# Nanobody variants against a bacterial PIN domain-containing protein

The starting design was a 121-residue nanobody set against a bacterial PIN domain-containing protein, touching it with all three CDR loops. None of these binders was made or assayed: every structure and binding effect is a computed prediction. Residues are numbered sequentially along each chain, without an antibody numbering scheme.

Target sequence: MTGLDTNVLLRYLTQDDPAQFRRAAALIDEVVARGERCAIGVVVCCELVWVLRDKYGADRATVAGVLEAILRTTHFVVEDKDLVRRALEDYRRGPGDFADYLMGWRNRRAGCESTATFDRALKGSDLFVLL

Starting design: QVQLVESGGGLVQAGGSLRLSCAASGFTFSIYPMWWYRQAPGKEREWVAAISLIGNRTWYADSVKGRFTISRDNAKNTVYLQMNSLKPEDTAVYYCNVRILLGDHPLTEYWGQGTQVTVSA

This is the structural model for those sequences.
Amino acid sequence: MTGLDTNVLLRYLTQDDPAQFRRAAALIDEVVARGERCAIGVVVCCELVWVLRDKYGADRATVAGVLEAILRTTHFVVEDKDLVRRALEDYRRGPGDFADYLMGWRNRRAGCESTATFDRALKGSDLFVLL
Amino acid sequence: QVQLVESGGGLVQAGGSLRLSCAASGFTFSIYPMWWYRQAPGKEREWVAAISLIGNRTWYADSVKGRFTISRDNAKNTVYLQMNSLKPEDTAVYYCNVRILLGDHPLTEYWGQGTQVTVSA
């Protein structure tokens, strides 16, 4: 199983650098041809969202679409996939950042009653308590 | 099902202009870059232009740079190729192309059926 860093995944999905795209695609095709999968960590998911919004100017709907495509790909093993999917649903429905919703779900799984925040965009989520 | 349908081709005199459209369906258009290729009779298919998923970055083959402009409208699931200052050498079938991530496959390449552009002297 081969882990993908954010830039490899980004080049594969955006295809905006032909040389790096070809190398990423060749790697992923080879891994899949061996009957193996690619691992995608939660840090990579959060970095990808930030890059798509900040550097590519993608709106929330576009970012959500990219994450959905990743989650639906059977050759990707997404860390904490169930929590990533819950955070994605929160991201679609509310104004908070994806990384914050994911943090809230991971803290709850770790036994936290709530997550304290100053971010008023999270007030609609029962994962958080505003300070 | 994934579909790409090109239109807007035709016969035009050298120096003229055409605007090609490619209507896309069956996938989430706004999350993928789009590509134009062309194939002249007896030649290999060649890349012409590319556009990023949100449309803010574009790339061109040297042979068309300054004359062709790629654009997209994500609300209409459509990519465009504005072709100005056309030359007989631009005569080809023009194809739009996408690579998309569908379920149990790595990125898979799809092509439209193409639209013929003929530039007369």

In CDR1, I31 lay against the target helix bearing T62, G65 and V66, while P33 rested on target T14 and Q15. In CDR2, I54 covered the target loop at G57 and A58, and R57 formed a salt bridge with target D16, which W59 also touched.

CDR3 reached across a broad surface. R99 and L107 both packed against target Q15 and F21, with backbone hydrogen bonds to Q15 and Y12, respectively. L101, G103 and D104 ran along the target loop from T73 to H75, and P106 sat on target V32.

## 1. P106->R in CDR3

P106->R was predicted to bind far worse than the starting design. The proline had packed on target V32, whereas arginine formed a salt bridge with D29 on the same helix. Binder H105 picked up contacts with target Y12, I28 and D29, but D104 and L107 lost their backbone hydrogen bonds and R99 left target F21. Removing the rigid proline probably let the loop rearrange, at a cost the charge pair could not repay.

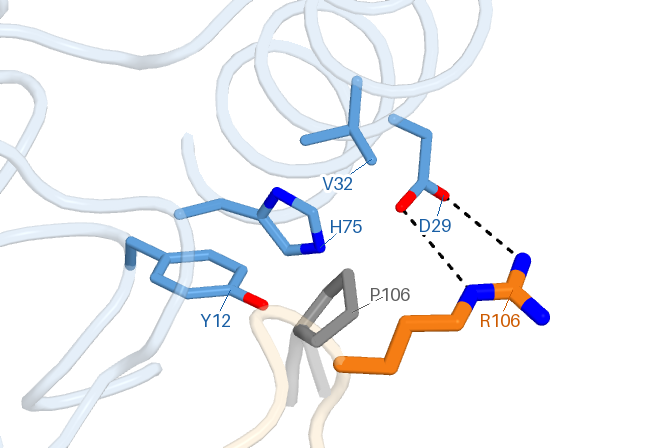
P106->R near target Y12, D29, V32 and H75, with the old side chain in gray, the new one in orange and target residues in blue. These views use one predicted model apiece and draw its polar contacts as dashes; a bond that most other predictions lack is treated as absent in the text.

## 2. L53->F in CDR2

L53->F brought a predicted gain over the starting design. Leucine had only grazed target Y56 and T62; phenylalanine packed against both and reached target L52. The larger, flat ring seems to have filled a partly hydrophobic space between the two helices. This variant became the best design so far.

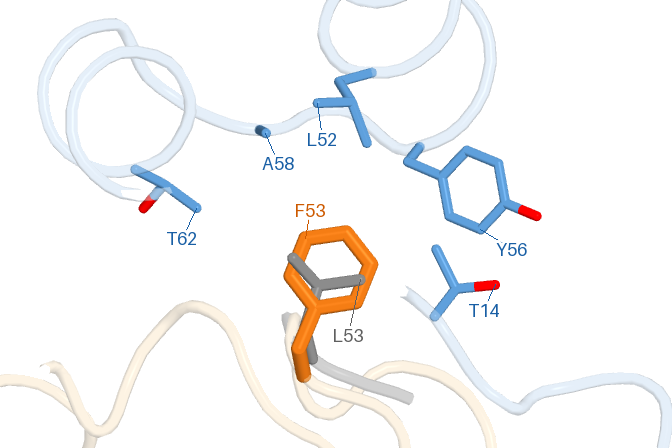
L53->F with target T14, L52, Y56, A58 and T62.

## 3. I54->L in CDR2

With I54->L, predicted binding was essentially unchanged from the best design so far. Isoleucine had rested on target A58, and leucine also touched Y56 and G57. Either aliphatic shape apparently suited this loop, and the wider contact brought no clear benefit. I54 was retained.

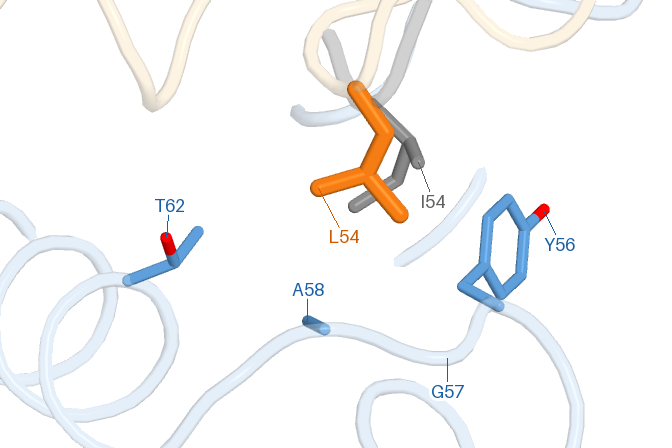
I54->L beside target Y56, G57, A58 and T62.

## 4. I100->L in CDR3

I100->L produced a large predicted loss and was discarded. Neither side chain made lasting contact with the target. However, binder L101 moved onto target Y12, Q15 and F21, while P33 left target T14. R99 lost both its F21 contact and a side-chain hydrogen bond to Q15 present in the best design so far. Isoleucine branches at its beta carbon and leucine does not, so the replacement may have changed how CDR3 was held.

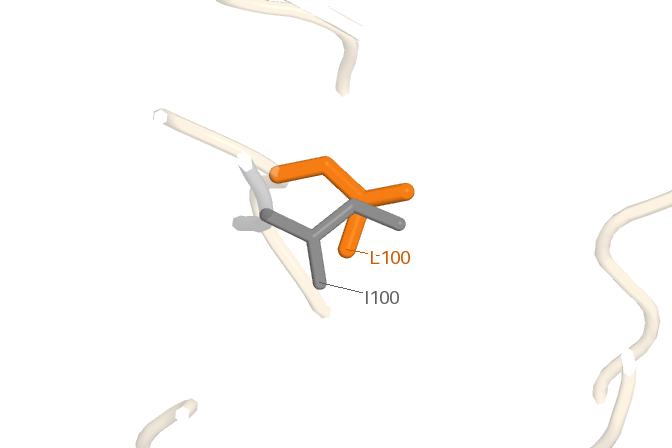
I100->L, with no target residue near enough to be drawn.

## 5. I31->N in CDR1

The I31->N variant was predicted to bind much worse, so I31 stayed. Asparagine kept isoleucine's packing on target G65 and V66 and added a hydrogen bond to the G65 backbone, but binder R99 lost its side-chain bond to target Q15. This patch of helix likely prefers a nonpolar partner, since an amide must shed water to sit there.

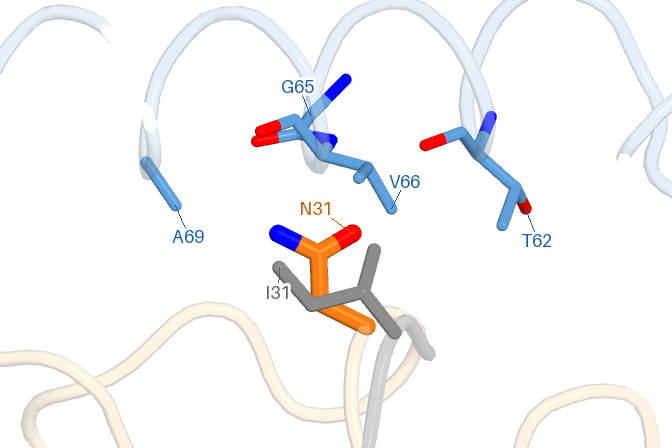
I31->N against target T62, G65, V66 and A69.

## 6. L107->F in CDR3

A predicted loss followed L107->F, which was not kept. Leucine had packed among target Y12, Q15 and F21 and made a backbone hydrogen bond to Y12; phenylalanine merely brushed Y12 and D29. Binder L101 moved onto Q15 and F21 and L102 onto target L13, while D104 and P106 lost their hold on target H75 and V32. The ring was probably too bulky for the site.

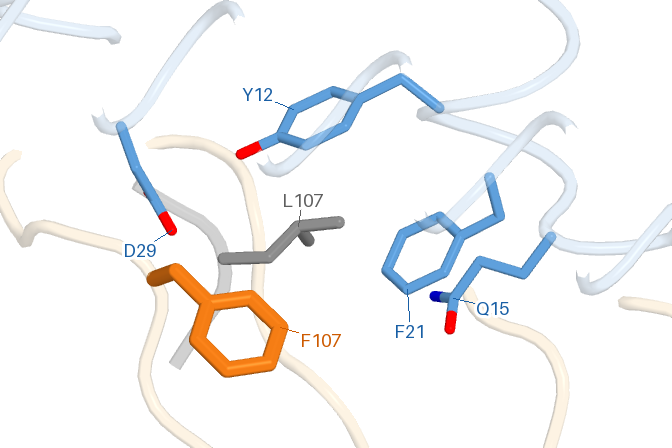
L107->F with target Y12, Q15, F21 and D29.

## 7. W35->V in CDR1

For W35->V, the predicted loss was large, and the tryptophan remained. It had packed on target Q15 in the best design so far, whereas valine made no persistent contact. R99 also lost its side-chain bond to Q15, and L107 came away from Q15 and F21. The broad indole ring may therefore support these CDR3 residues as well as touching the target itself.

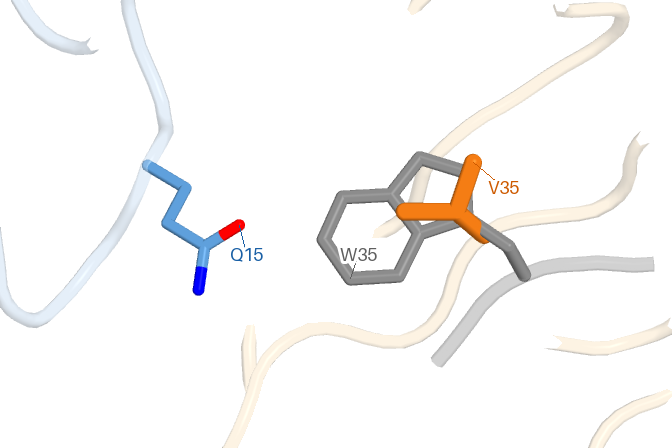
W35->V next to target Q15.

## 8. I100->V in CDR3

I100->V was predicted to bind better and was carried forward with F53 as the best design so far. Neither residue held a steady contact with the target, so the contacts do not explain the gain. Valine keeps the beta branch that leucine lacked and is slightly smaller than isoleucine, which may suit the loop's own packing.

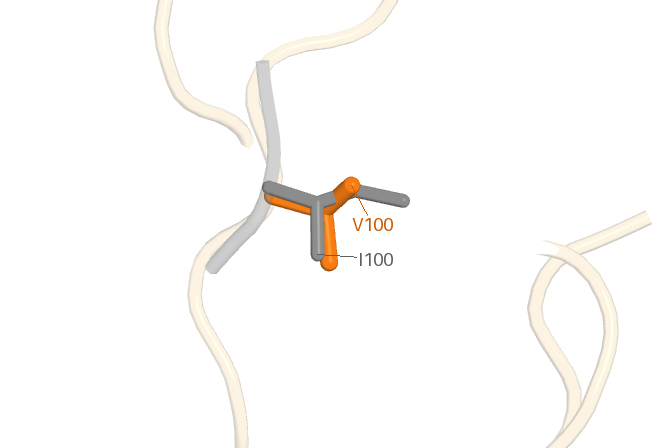
I100->V, with no target residue within drawing range.

## 9. R99->L in CDR3

R99->L gave a steep predicted loss against the new best design and was dropped. Leucine preserved the backbone hydrogen bond to target Q15 and the contact with F21, but gave up arginine's side-chain bond and packing with Q15. Binder W35 lost Q15 too. Arginine probably fits because it combines a long nonpolar stem with a hydrogen-bonding tip, which leucine lacks.

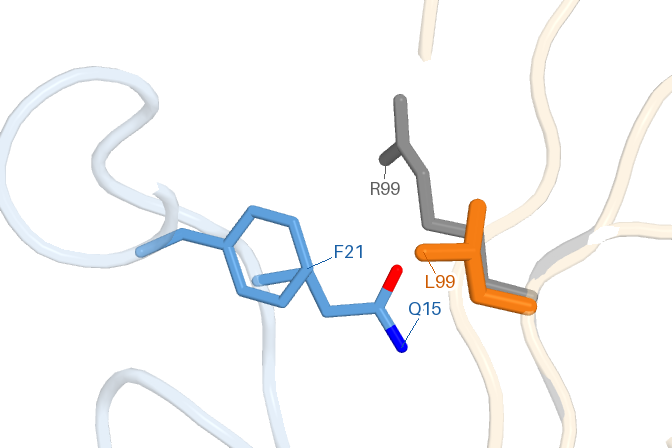
R99->L beside target Q15 and F21.

## 10. Y32->T in CDR1

Y32->T was predicted to bind far worse, leaving the tyrosine in place. It had only lightly touched target Q15 and A69; threonine made no stable contact, and R99's side-chain bond to Q15 disappeared. Such light contacts hardly account for the size of the loss, so the ring may help position the surrounding binder loops.

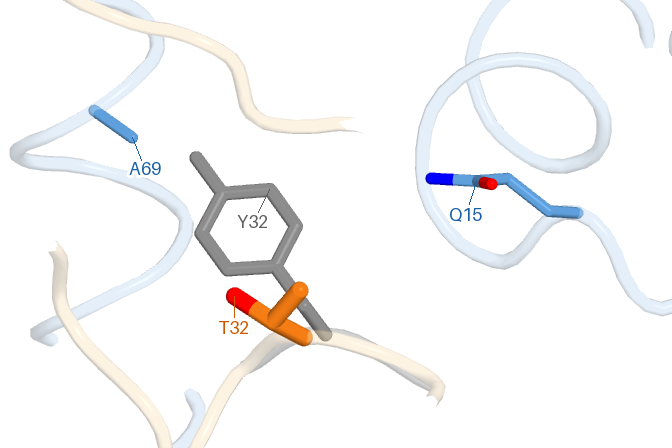
Y32->T with target Q15 and A69.

## 11. R99->Y in CDR3

The R99->Y variant was predicted to bind worse and was set aside. Tyrosine still packed on target Q15 and F21, but made neither of arginine's hydrogen bonds to Q15, and binder L107 lost its Q15 contact. The ring apparently supplied surface without placing a polar group where the glutamine could use it.

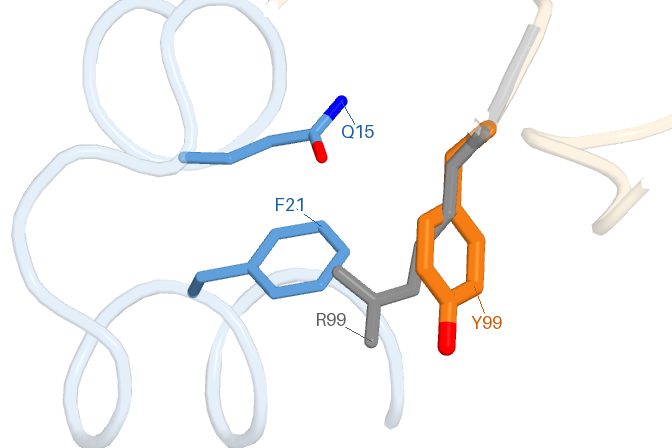
R99->Y against target Q15 and F21.

## 12. R99->H in CDR3

R99->H led to a predicted loss, so arginine was retained. Histidine kept the backbone bond to target Q15 and the packing on F21, but its side chain no longer engaged Q15, and neither did that of L107. Leucine, tyrosine and histidine all lacked the side-chain hydrogen bond, suggesting that arginine's reach and polar tip mattered. The contacts do not clearly explain why leucine fared worst.

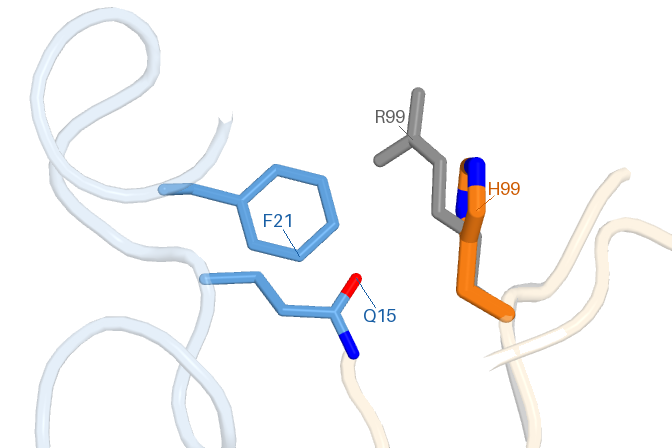
R99->H near target Q15 and F21.

## 13. F53->V in CDR2

With F53->V, the design was predicted to bind much worse, and F53 stayed. Phenylalanine had been lying against target Y56, A58 and T62. The valine variant could not be placed on the target with confidence, so its contacts are unknown. Together with the earlier gain from leucine to phenylalanine, this suggests that the site rewards a large hydrophobic side chain.

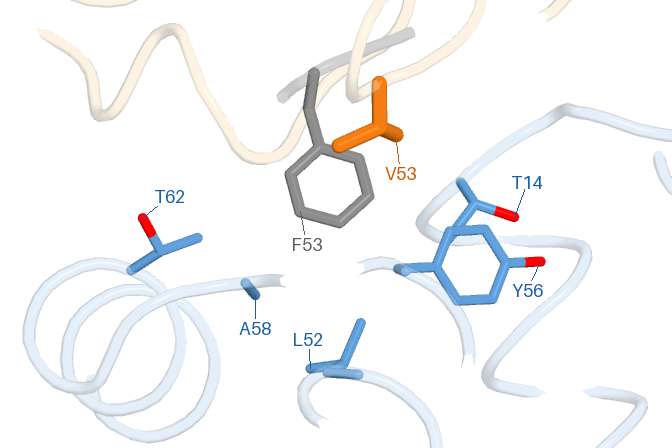
F53->V with target T14, L52, Y56, A58 and T62.

## 14. P106->H in CDR3

A large predicted loss came with P106->H, which was discarded. Histidine traded proline's packing on target V32 and H75 for a hydrogen bond to D29. Binder H105 took over those two contacts and bonded to target Y12, while G103 lost its backbone pairing with target T74. As with arginine, a new bond to D29 accompanied a rearranged loop, supporting the idea that proline maintains its shape.

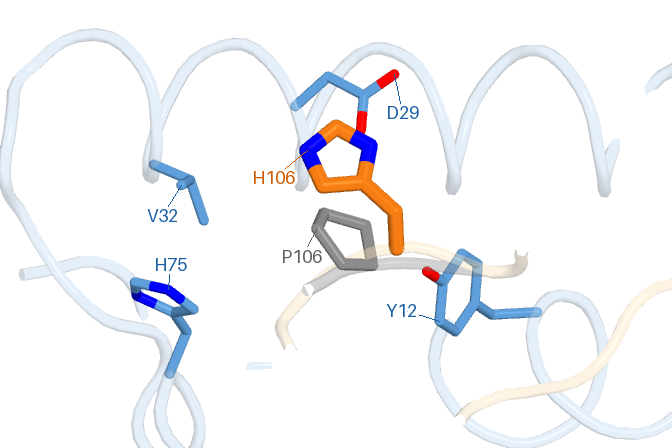
P106->H near target Y12, D29, V32 and H75.

## 15. P33->L in CDR1

P33->L was predicted to bind far worse and was not adopted. Proline had nestled against target T14 and Q15, where a helix gives way to a loop. No reliable binding arrangement emerged for leucine. It may have crowded this spot or loosened CDR1, but there are no contacts to distinguish these explanations.

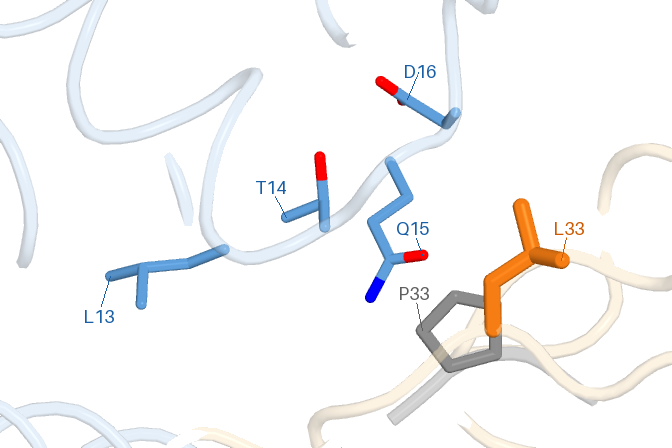
P33->L beside target L13, T14, Q15 and D16.

## 16. H105->K in CDR3

H105->K yielded a predicted gain and was kept. Both histidine and lysine only skimmed target H75. The added contact was elsewhere, between binder F53 and target T14, and does not readily explain the result. A flexible, charged side chain may simply suit this lightly engaged position.

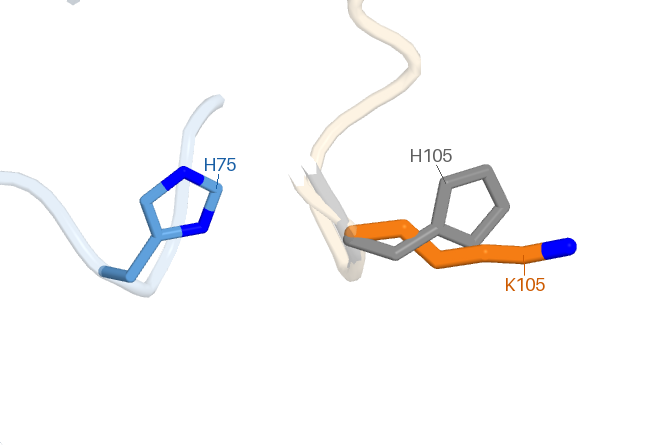
H105->K next to target H75.

## The resulting design

The best design overall combined L53->F, I100->V and H105->K. It was predicted to bind far better than the starting design, with a confidently modelled interface.

Final design: QVQLVESGGGLVQAGGSLRLSCAASGFTFSIYPMWWYRQAPGKEREWVAAISFIGNRTWYADSVKGRFTISRDNAKNTVYLQMNSLKPEDTAVYYCNVRVLLGDKPLTEYWGQGTQVTVSA

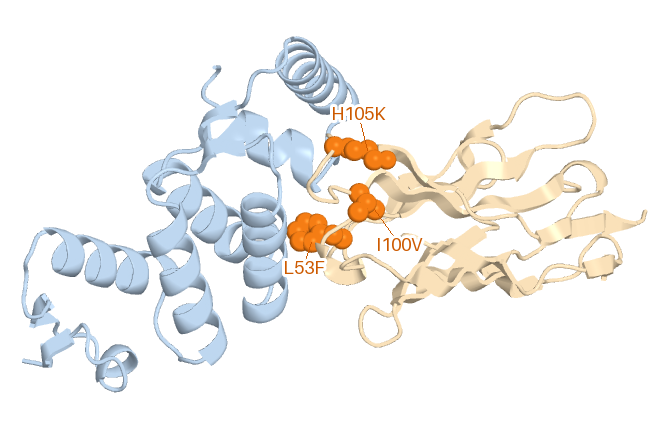
The whole final complex, with the target in pale blue, the binder in pale orange and side chains that differ from the start as orange spheres.

## What this target wants from a binder

The predictions favor a close fit around target Q15 and neighboring Y12, T14 and F21. On the binder, that meant compact P33, broad W35, long, hydrogen-bonding R99 and aliphatic L107. Aromatic Y32 was also favored despite its light contact.

On the target surface spanning Y56 to V66, they favor nonpolar side chains: a large ring at binder position 53, isoleucine at 31, and either isoleucine or leucine at 54. The binder's R57 salt bridge to target D16 persisted, although no variant probed its contribution.

In CDR3, they favor small, beta-branched valine at 100, lysine over histidine at 105, and proline at 106, with G103 paired to the target's T74 backbone. They argue against shrinking the aromatics at 32, 35 and 53, enlarging 33 or 107, or putting leucine at 100. New polar bonds also deserve caution: those to target D29 and G65 came with lost contacts elsewhere and large predicted losses in binding.